The target is a SecDF P1 head subdomain domain-containing protein from the Rhizobium/Agrobacterium group, and the binder is a 122-residue nanobody.

Target sequence: MKAILLASVLFVTSVLPLHAERLEVFSAEVKGDSQNGSHGVVVRFSPAAGQILERLTRENIGRTVHLELNGRAVLSPKVTAPITNRYIFLSDLSADLAERLASDIMKAGAIEMIVPGPAPAQQ

Starting nanobody: QVQLVESGGGLVQAGASLRLSCAASGSSLTSGYFIMGWYRQAPGKQRELVAAISLDGGSTNYADSVKGRFTISRDRAKNMVYLQMNSLKPEDTAVYYCNFDGYTLWGLENSWGQGTQVTVSS

The two are predicted to dock like this:
């Protein structure tokens, strides 16, 4: 009479389905007064997207979230506080990259925020 | 790290054409927003932008000295960027560098190839 406990059976097939939210963009503006070649883009969101942004950042404090433009990663910051002012700043860019990124953001009209999905029920 | 390998340089007569190719590789190429471009550096001069192209292919940018003669393009499936250089002039003589500038899984990266020489004889 011997019981074998398979305590490590993991049926979770999730690699987490990442949860994506579309954030409608109001403006994307190049910033860069420094002569040391550092530029950035200030991305401002619509009021509705700002509420989504605040909620997602509040819910994911301590986690890495991903910003994407047309399926391409733009920034993957670790969230330290909620974003309540409806903008993000994409920093440390070359002048050419900043100009092109701002233009492409305005063409898309949105940035996607990808967050970790909720843990599976049987994690 | 993005790796860039240029090819297609050579010695040609004025008025001739060349096509430069840049093969880009690295796992980060499939995930980030970036631009790619061609720069050139002639002896005794600063490196200058020749042409740039966005990842989405919607935006191109050219130096004034090459507009109408050079065309940048890309093959997204093969991770290739091309520079078609027509109506070459002796002033186009330089080392041509492929450039990657953008986001990778490891953050921002600005990477350069080894360069390919283009020499245009008069």

The site spans the target's strand residues L69, R72 to L75 and S91 to L93, loop residues G71 and S94, and a helical face bearing D96, L97, R100, L101 and D104. Numbering is sequential along each chain, without an antibody scheme. All structures and binding changes are computed predictions, and none is confirmed by measurement. The starting nanobody is the first running best.

## Variant 1

Modelling G to L at position 57 with Y to W at position 103 suggests far poorer binding. In the running best, G57 in CDR2 has no stable target contact, while Y103 in CDR3 lies against target V74 and L93 and hydrogen-bonds to the V74 backbone. The variant cannot be placed reliably, and the pair does not show which swap is responsible.

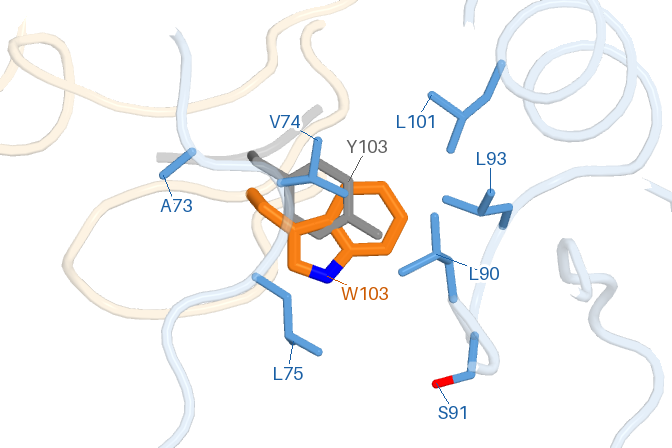
Y to W at position 103 near target V74, L93 and L101, with the old side chain gray, the new one orange and target residues blue. These views use one predicted model apiece and draw its polar contacts as dashes; a bond that most other predictions lack is treated as absent in the text.

## Variant 2

Swapping S to D at position 59 and Y to F at position 103 is predicted to make little difference to binding. In CDR2, D59 keeps the backbone hydrogen bond to target R100 but sits near the like-charged target D104. F103 loses the bond to target V74 and extends its packing to target L101. Gains and losses may cancel, and neither swap is kept.

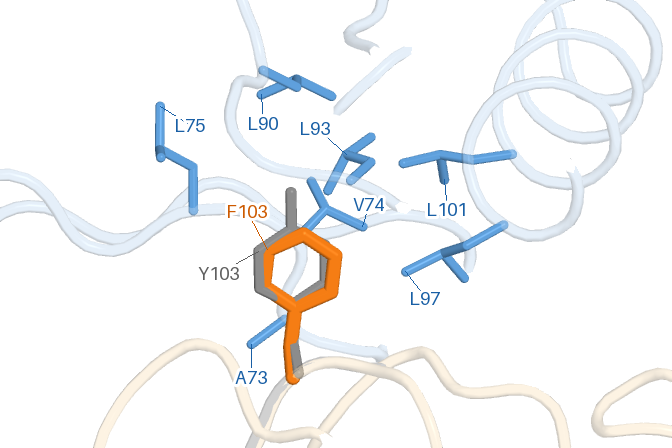
Y to F at position 103 near target V74, L93 and L101.

## Variant 3

With Y to G at position 33 and S to T at position 54, engagement with the target is expected to fade sharply. Y33 in CDR1 rests against target L69, V74, L97, L101 and D104, with hydrogen bonds that include one to D104, whereas S54 in CDR2 only grazes target R100. No dependable binding geometry emerges. Losing the ring is the likelier cause, though it is not isolated.

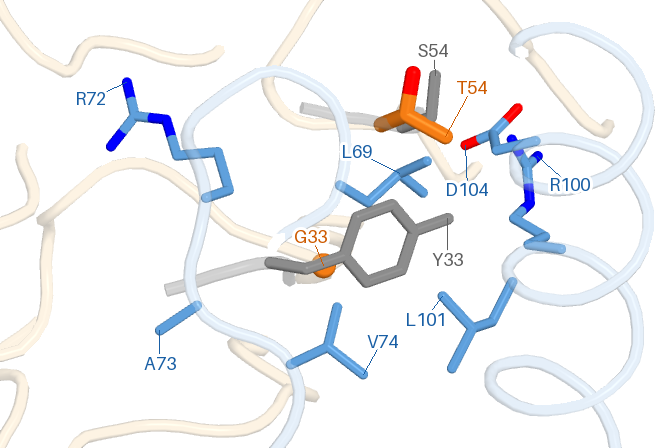
Y to G at position 33 and S to T at position 54, overlaid on the earlier pose near target V74, R100 and D104.

## Variant 4

After D to R at position 56 and S to G at position 59, predicted binding is far worse than that of the running best. D56 in CDR2 has no lasting contact, and S59 bonds to target R100 through its backbone, which glycine retains. These contacts do not explain why the variant lacks a reliable placement.

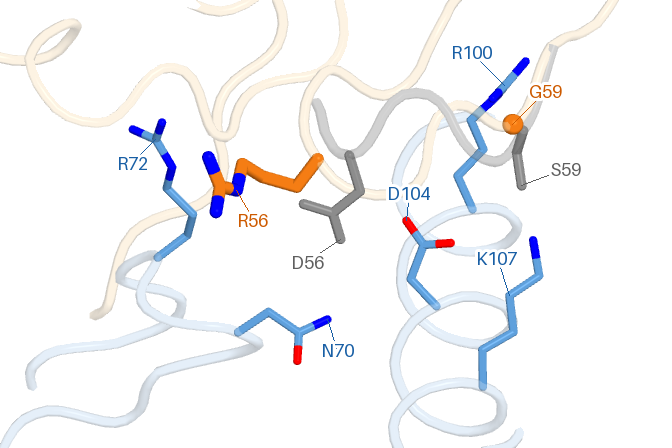
D to R at position 56 and S to G at position 59, overlaid on the earlier pose near target R72, R100 and D104.

## Variant 5

The computed outcome of S to D at position 59 with G to P at position 102 is a large loss of binding. G102 in CDR3 only brushes target L97, yet the modelled complex becomes uncertain. Since D59 is tolerated in variant 2, suspicion falls on proline, whose ring may restrict the loop's backbone.

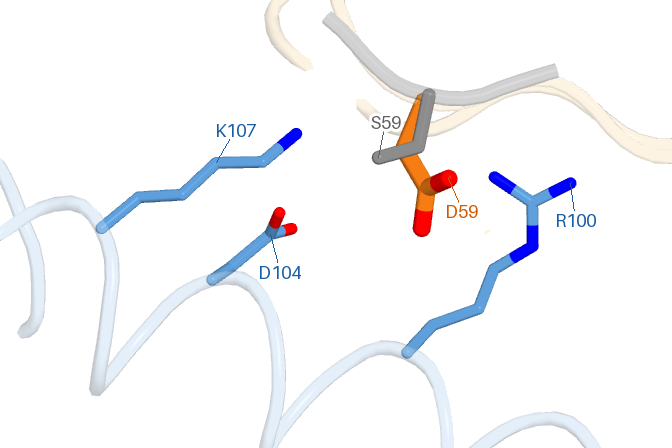
S to D at position 59, overlaid on the earlier pose near target R100, D104 and K107.

## Variant 6

With G to L at position 57 alone, the binder's predicted hold loosens greatly. The variant has no trustworthy pose, although G57 has no stable contact to lose. CDR2 may need glycine's small size or backbone freedom here. This swap could by itself account for variant 1.

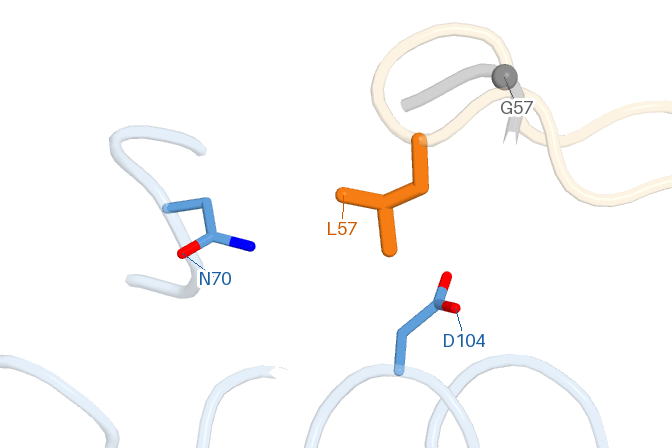
G to L at position 57, overlaid on the earlier pose near target N70 and D104.

## Variant 7

Modelling T to Q at position 30 with D to L at position 56 suggests much poorer binding. T30 in CDR1 bonds to target R72 through its backbone, and D56 makes no consistent contact. The variant's placement is unresolved, and the contacts offer no clear cause.

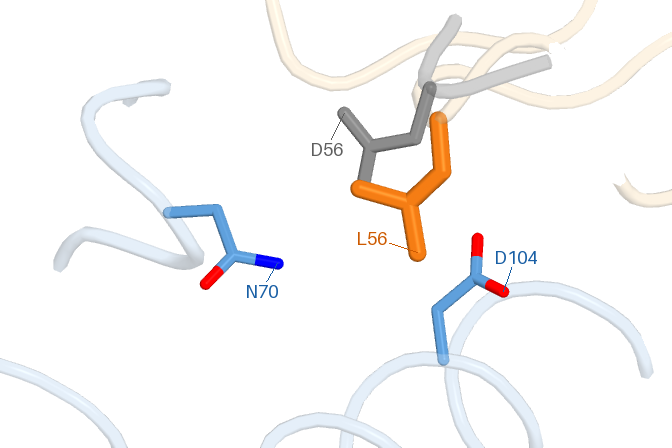
D to L at position 56, overlaid on the earlier pose near target N70 and D104.

## Variant 8

A to S at position 52 is predicted to improve binding greatly. A52 in CDR2 only skims target R100, whereas S52 hydrogen-bonds to target D96. The added hydroxyl plausibly gives this carboxylate a partner with little extra bulk. This variant becomes the running best.

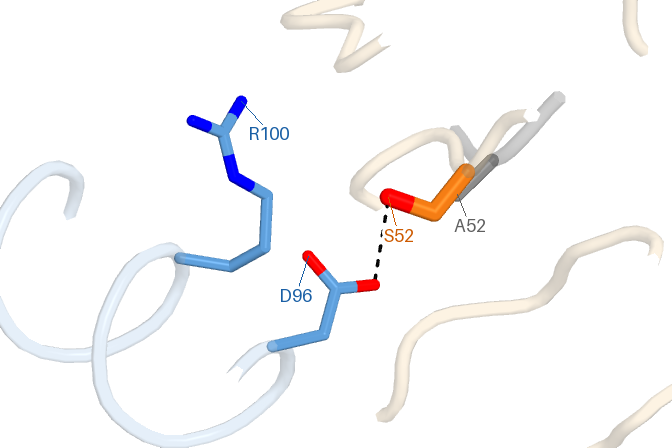
A to S at position 52 near target D96 and R100.

## Variant 9

With S to P at position 52, engagement with the target is expected to weaken. Proline has no hydrogen-bond donor, so the link to target D96 disappears, leaving marginal contact with target R100. This supports a role for the hydroxyl, and S52 stays.

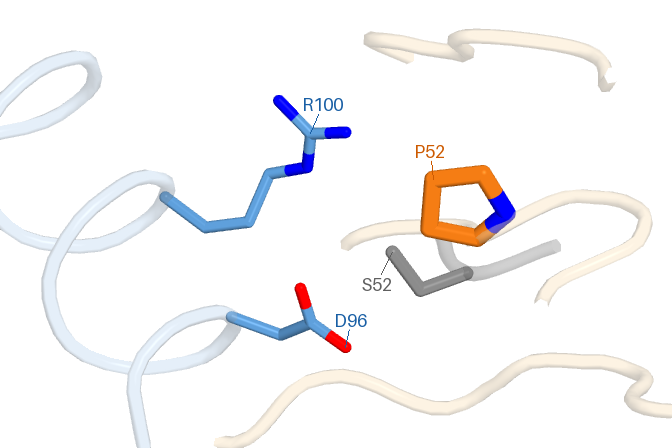
S to P at position 52 near target D96 and R100.

## Variant 10

After D to E at position 101 and Y to W at position 103, predicted binding is better than that of the running best. In CDR3, the longer E101 keeps the hydrogen bond to target S94 and the packing on L97, while also bonding to the S94 backbone and resting against that residue. Y103 packs only against target V74 in the running best, but W103 covers V74, L93 and L101 and bonds to the V74 backbone.

Elsewhere, binder Y33 gains packing on target V74, binder S52 gains a backbone bond to target R100, and binder L29 loses its bond to target R72. Longer reach and a broader ring may both help, but their contributions are not separated. Both swaps enter the running best.

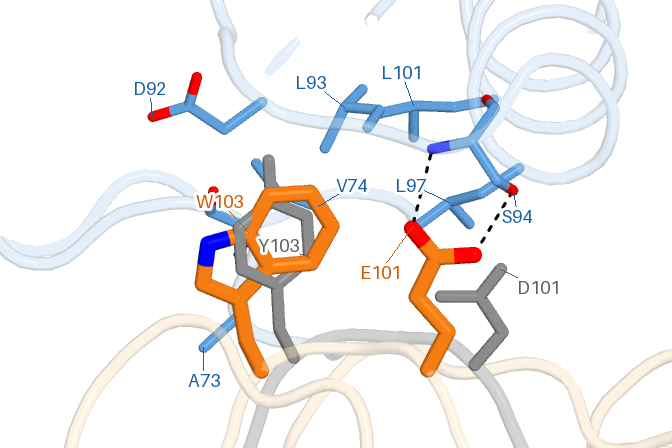
D to E at position 101 and Y to W at position 103 near target V74, L93, S94, L97 and L101.

## Variant 11

The computed outcome of S to G at position 31 is no real change in binding. This CDR1 position pairs backbone to backbone with target A73, and glycine preserves that hydrogen bond. The side chain appears dispensable, but the swap is not adopted.

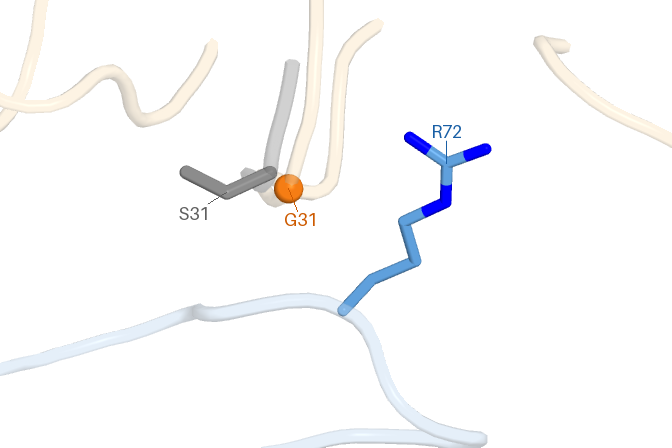
S to G at position 31 near target R72.

## Variant 12

With S to F at position 31 and Y to F at position 33, the binder's predicted hold loosens. F31 adds packing on target A73, and binder L29 regains its bond to target R72. F33 keeps the tyrosine's packing but loses the hydrogen bond to target D104. The missing hydroxyl is a plausible cause, though a cost from F31 cannot be excluded.

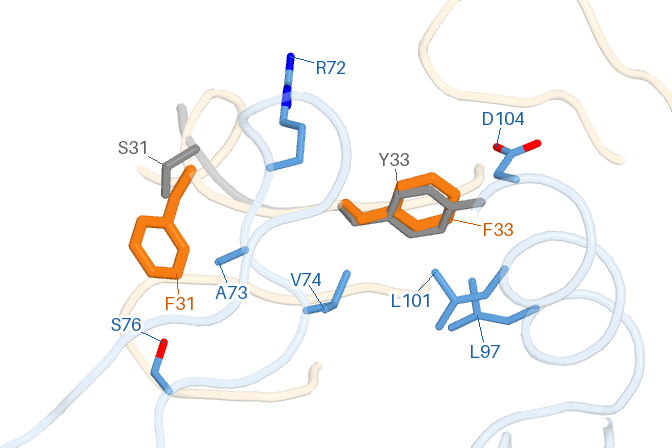
S to F at position 31 and Y to F at position 33 near target A73, V74 and D104.

## Variant 13

Modelling Y to R at position 33 suggests far poorer binding. No credible complex is obtained. Although arginine could in principle pair with target D104, its flexible, charged side chain probably suits the surrounding leucines and valine much less well than a ring does.

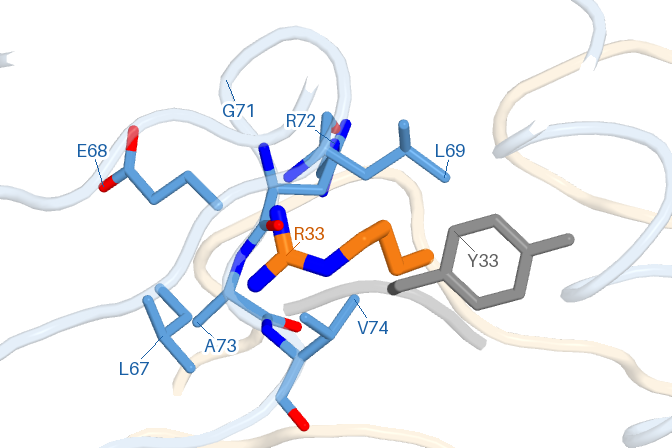
Y to R at position 33, overlaid on the earlier pose near target L69, R72, A73 and V74.

## Variant 14

Y to S at position 33 is predicted to impair binding severely. The variant cannot be positioned with confidence. Serine keeps a hydroxyl but is presumably too short to reach target D104 or cover the hydrophobic patch.

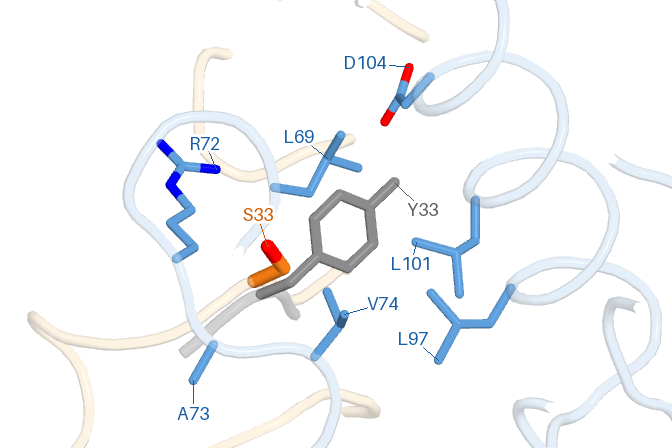
Y to S at position 33 near target L69, V74, L97, L101 and D104.

## Variant 15

With S to A at position 52, engagement with the target is expected to fade markedly. S52 now hydrogen-bonds to both target D96 and R100, while alanine only grazes D96. Binder S59 also loses its backbone bond to R100. This reversal of variant 8 suggests that the hydroxyl supports a wider polar network.

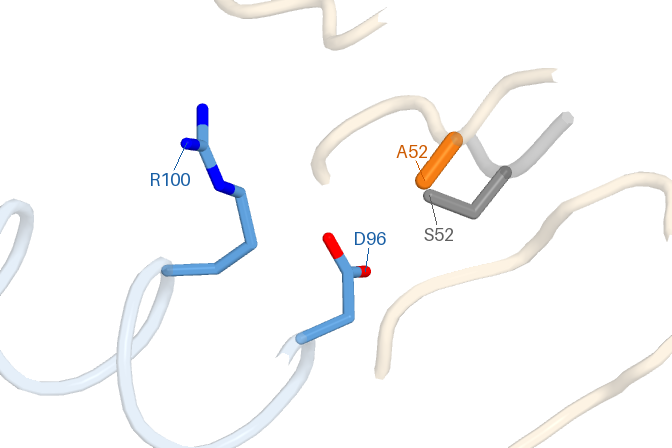
S to A at position 52 near target D96 and R100.

## Variant 16

After S to P at position 31 and L to N at position 55, predicted binding is on par with that of the running best. P31 retains the backbone bond with target A73. In CDR2, N55 gives up most of leucine's packing against target R72, which therefore seems of minor importance. Neither swap is retained.

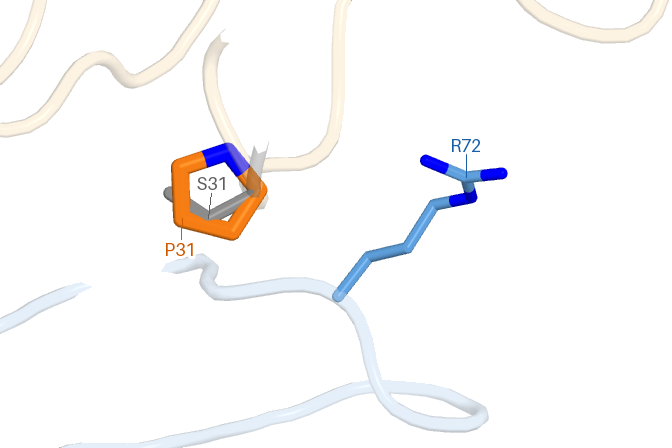
S to P at position 31 near target R72.

## Variant 17

The computed outcome of Y to D at position 33 with T to V at position 60 is a large loss of binding. T60 in CDR2 has only slight contact with target R100, and the new pose is uncertain. D33 is the likelier cause, as it removes the ring and would bring negative charge toward target D104 and the hydrophobic patch.

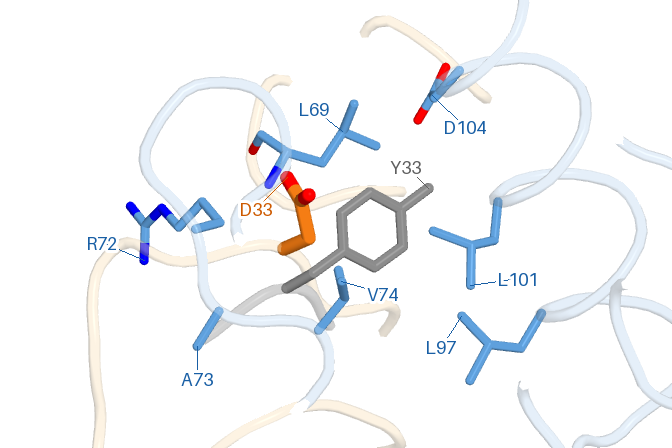
Y to D at position 33, overlaid on the earlier pose near target V74, L97, L101 and D104.

## Variant 18

With F to V at position 34 and G to H at position 102, the binder's predicted hold loosens greatly. F34 in CDR1 only brushes target R72, as G102 does target L97, so lost contacts do not explain the unreliable placement. Either swap may disturb loop shape.

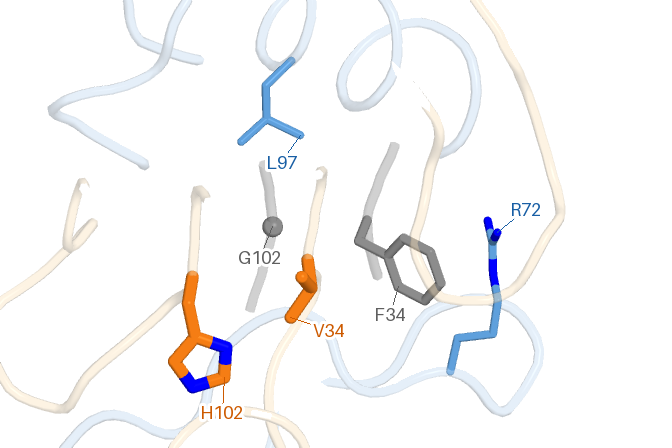
F to V at position 34 and G to H at position 102 near target R72 and L97.

## Design preferences of the site

The overall best is variant 10, which carries A to S at position 52, D to E at position 101 and Y to W at position 103. It has a confidently modelled interface and is predicted to bind far better than the starting nanobody.

Final sequence: QVQLVESGGGLVQAGASLRLSCAASGSSLTSGYFIMGWYRQAPGKQRELVASISLDGGSTNYADSVKGRFTISRDRAKNMVYLQMNSLKPEDTAVYYCNFEGWTLWGLENSWGQGTQVTVSS

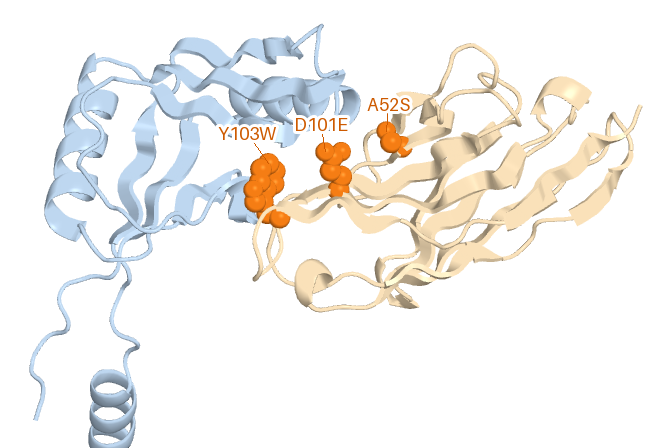
The whole final complex, with the target pale blue, the binder pale orange and side chains that differ from the start as orange spheres.

The predictions favor tyrosine at binder position 33, its ring on the target's hydrophobic patch and its hydroxyl toward target D104. At position 52 they favor serine, a small hydrogen-bonding partner for target D96 and R100. In CDR3 they favor E101 and W103 as a pair, one reaching target S94 and the other covering target V74, L93 and L101. Binder I35 and L108 supply further packing but are untested, while position 31 bonds through its backbone and tolerates glycine or proline.

The predictions disfavor small or charged residues at binder position 33, loss of the hydroxyl at 52, and leucine in place of G57. Replacing binder D56 or G102 also appears risky, although those swaps occur only in pairs.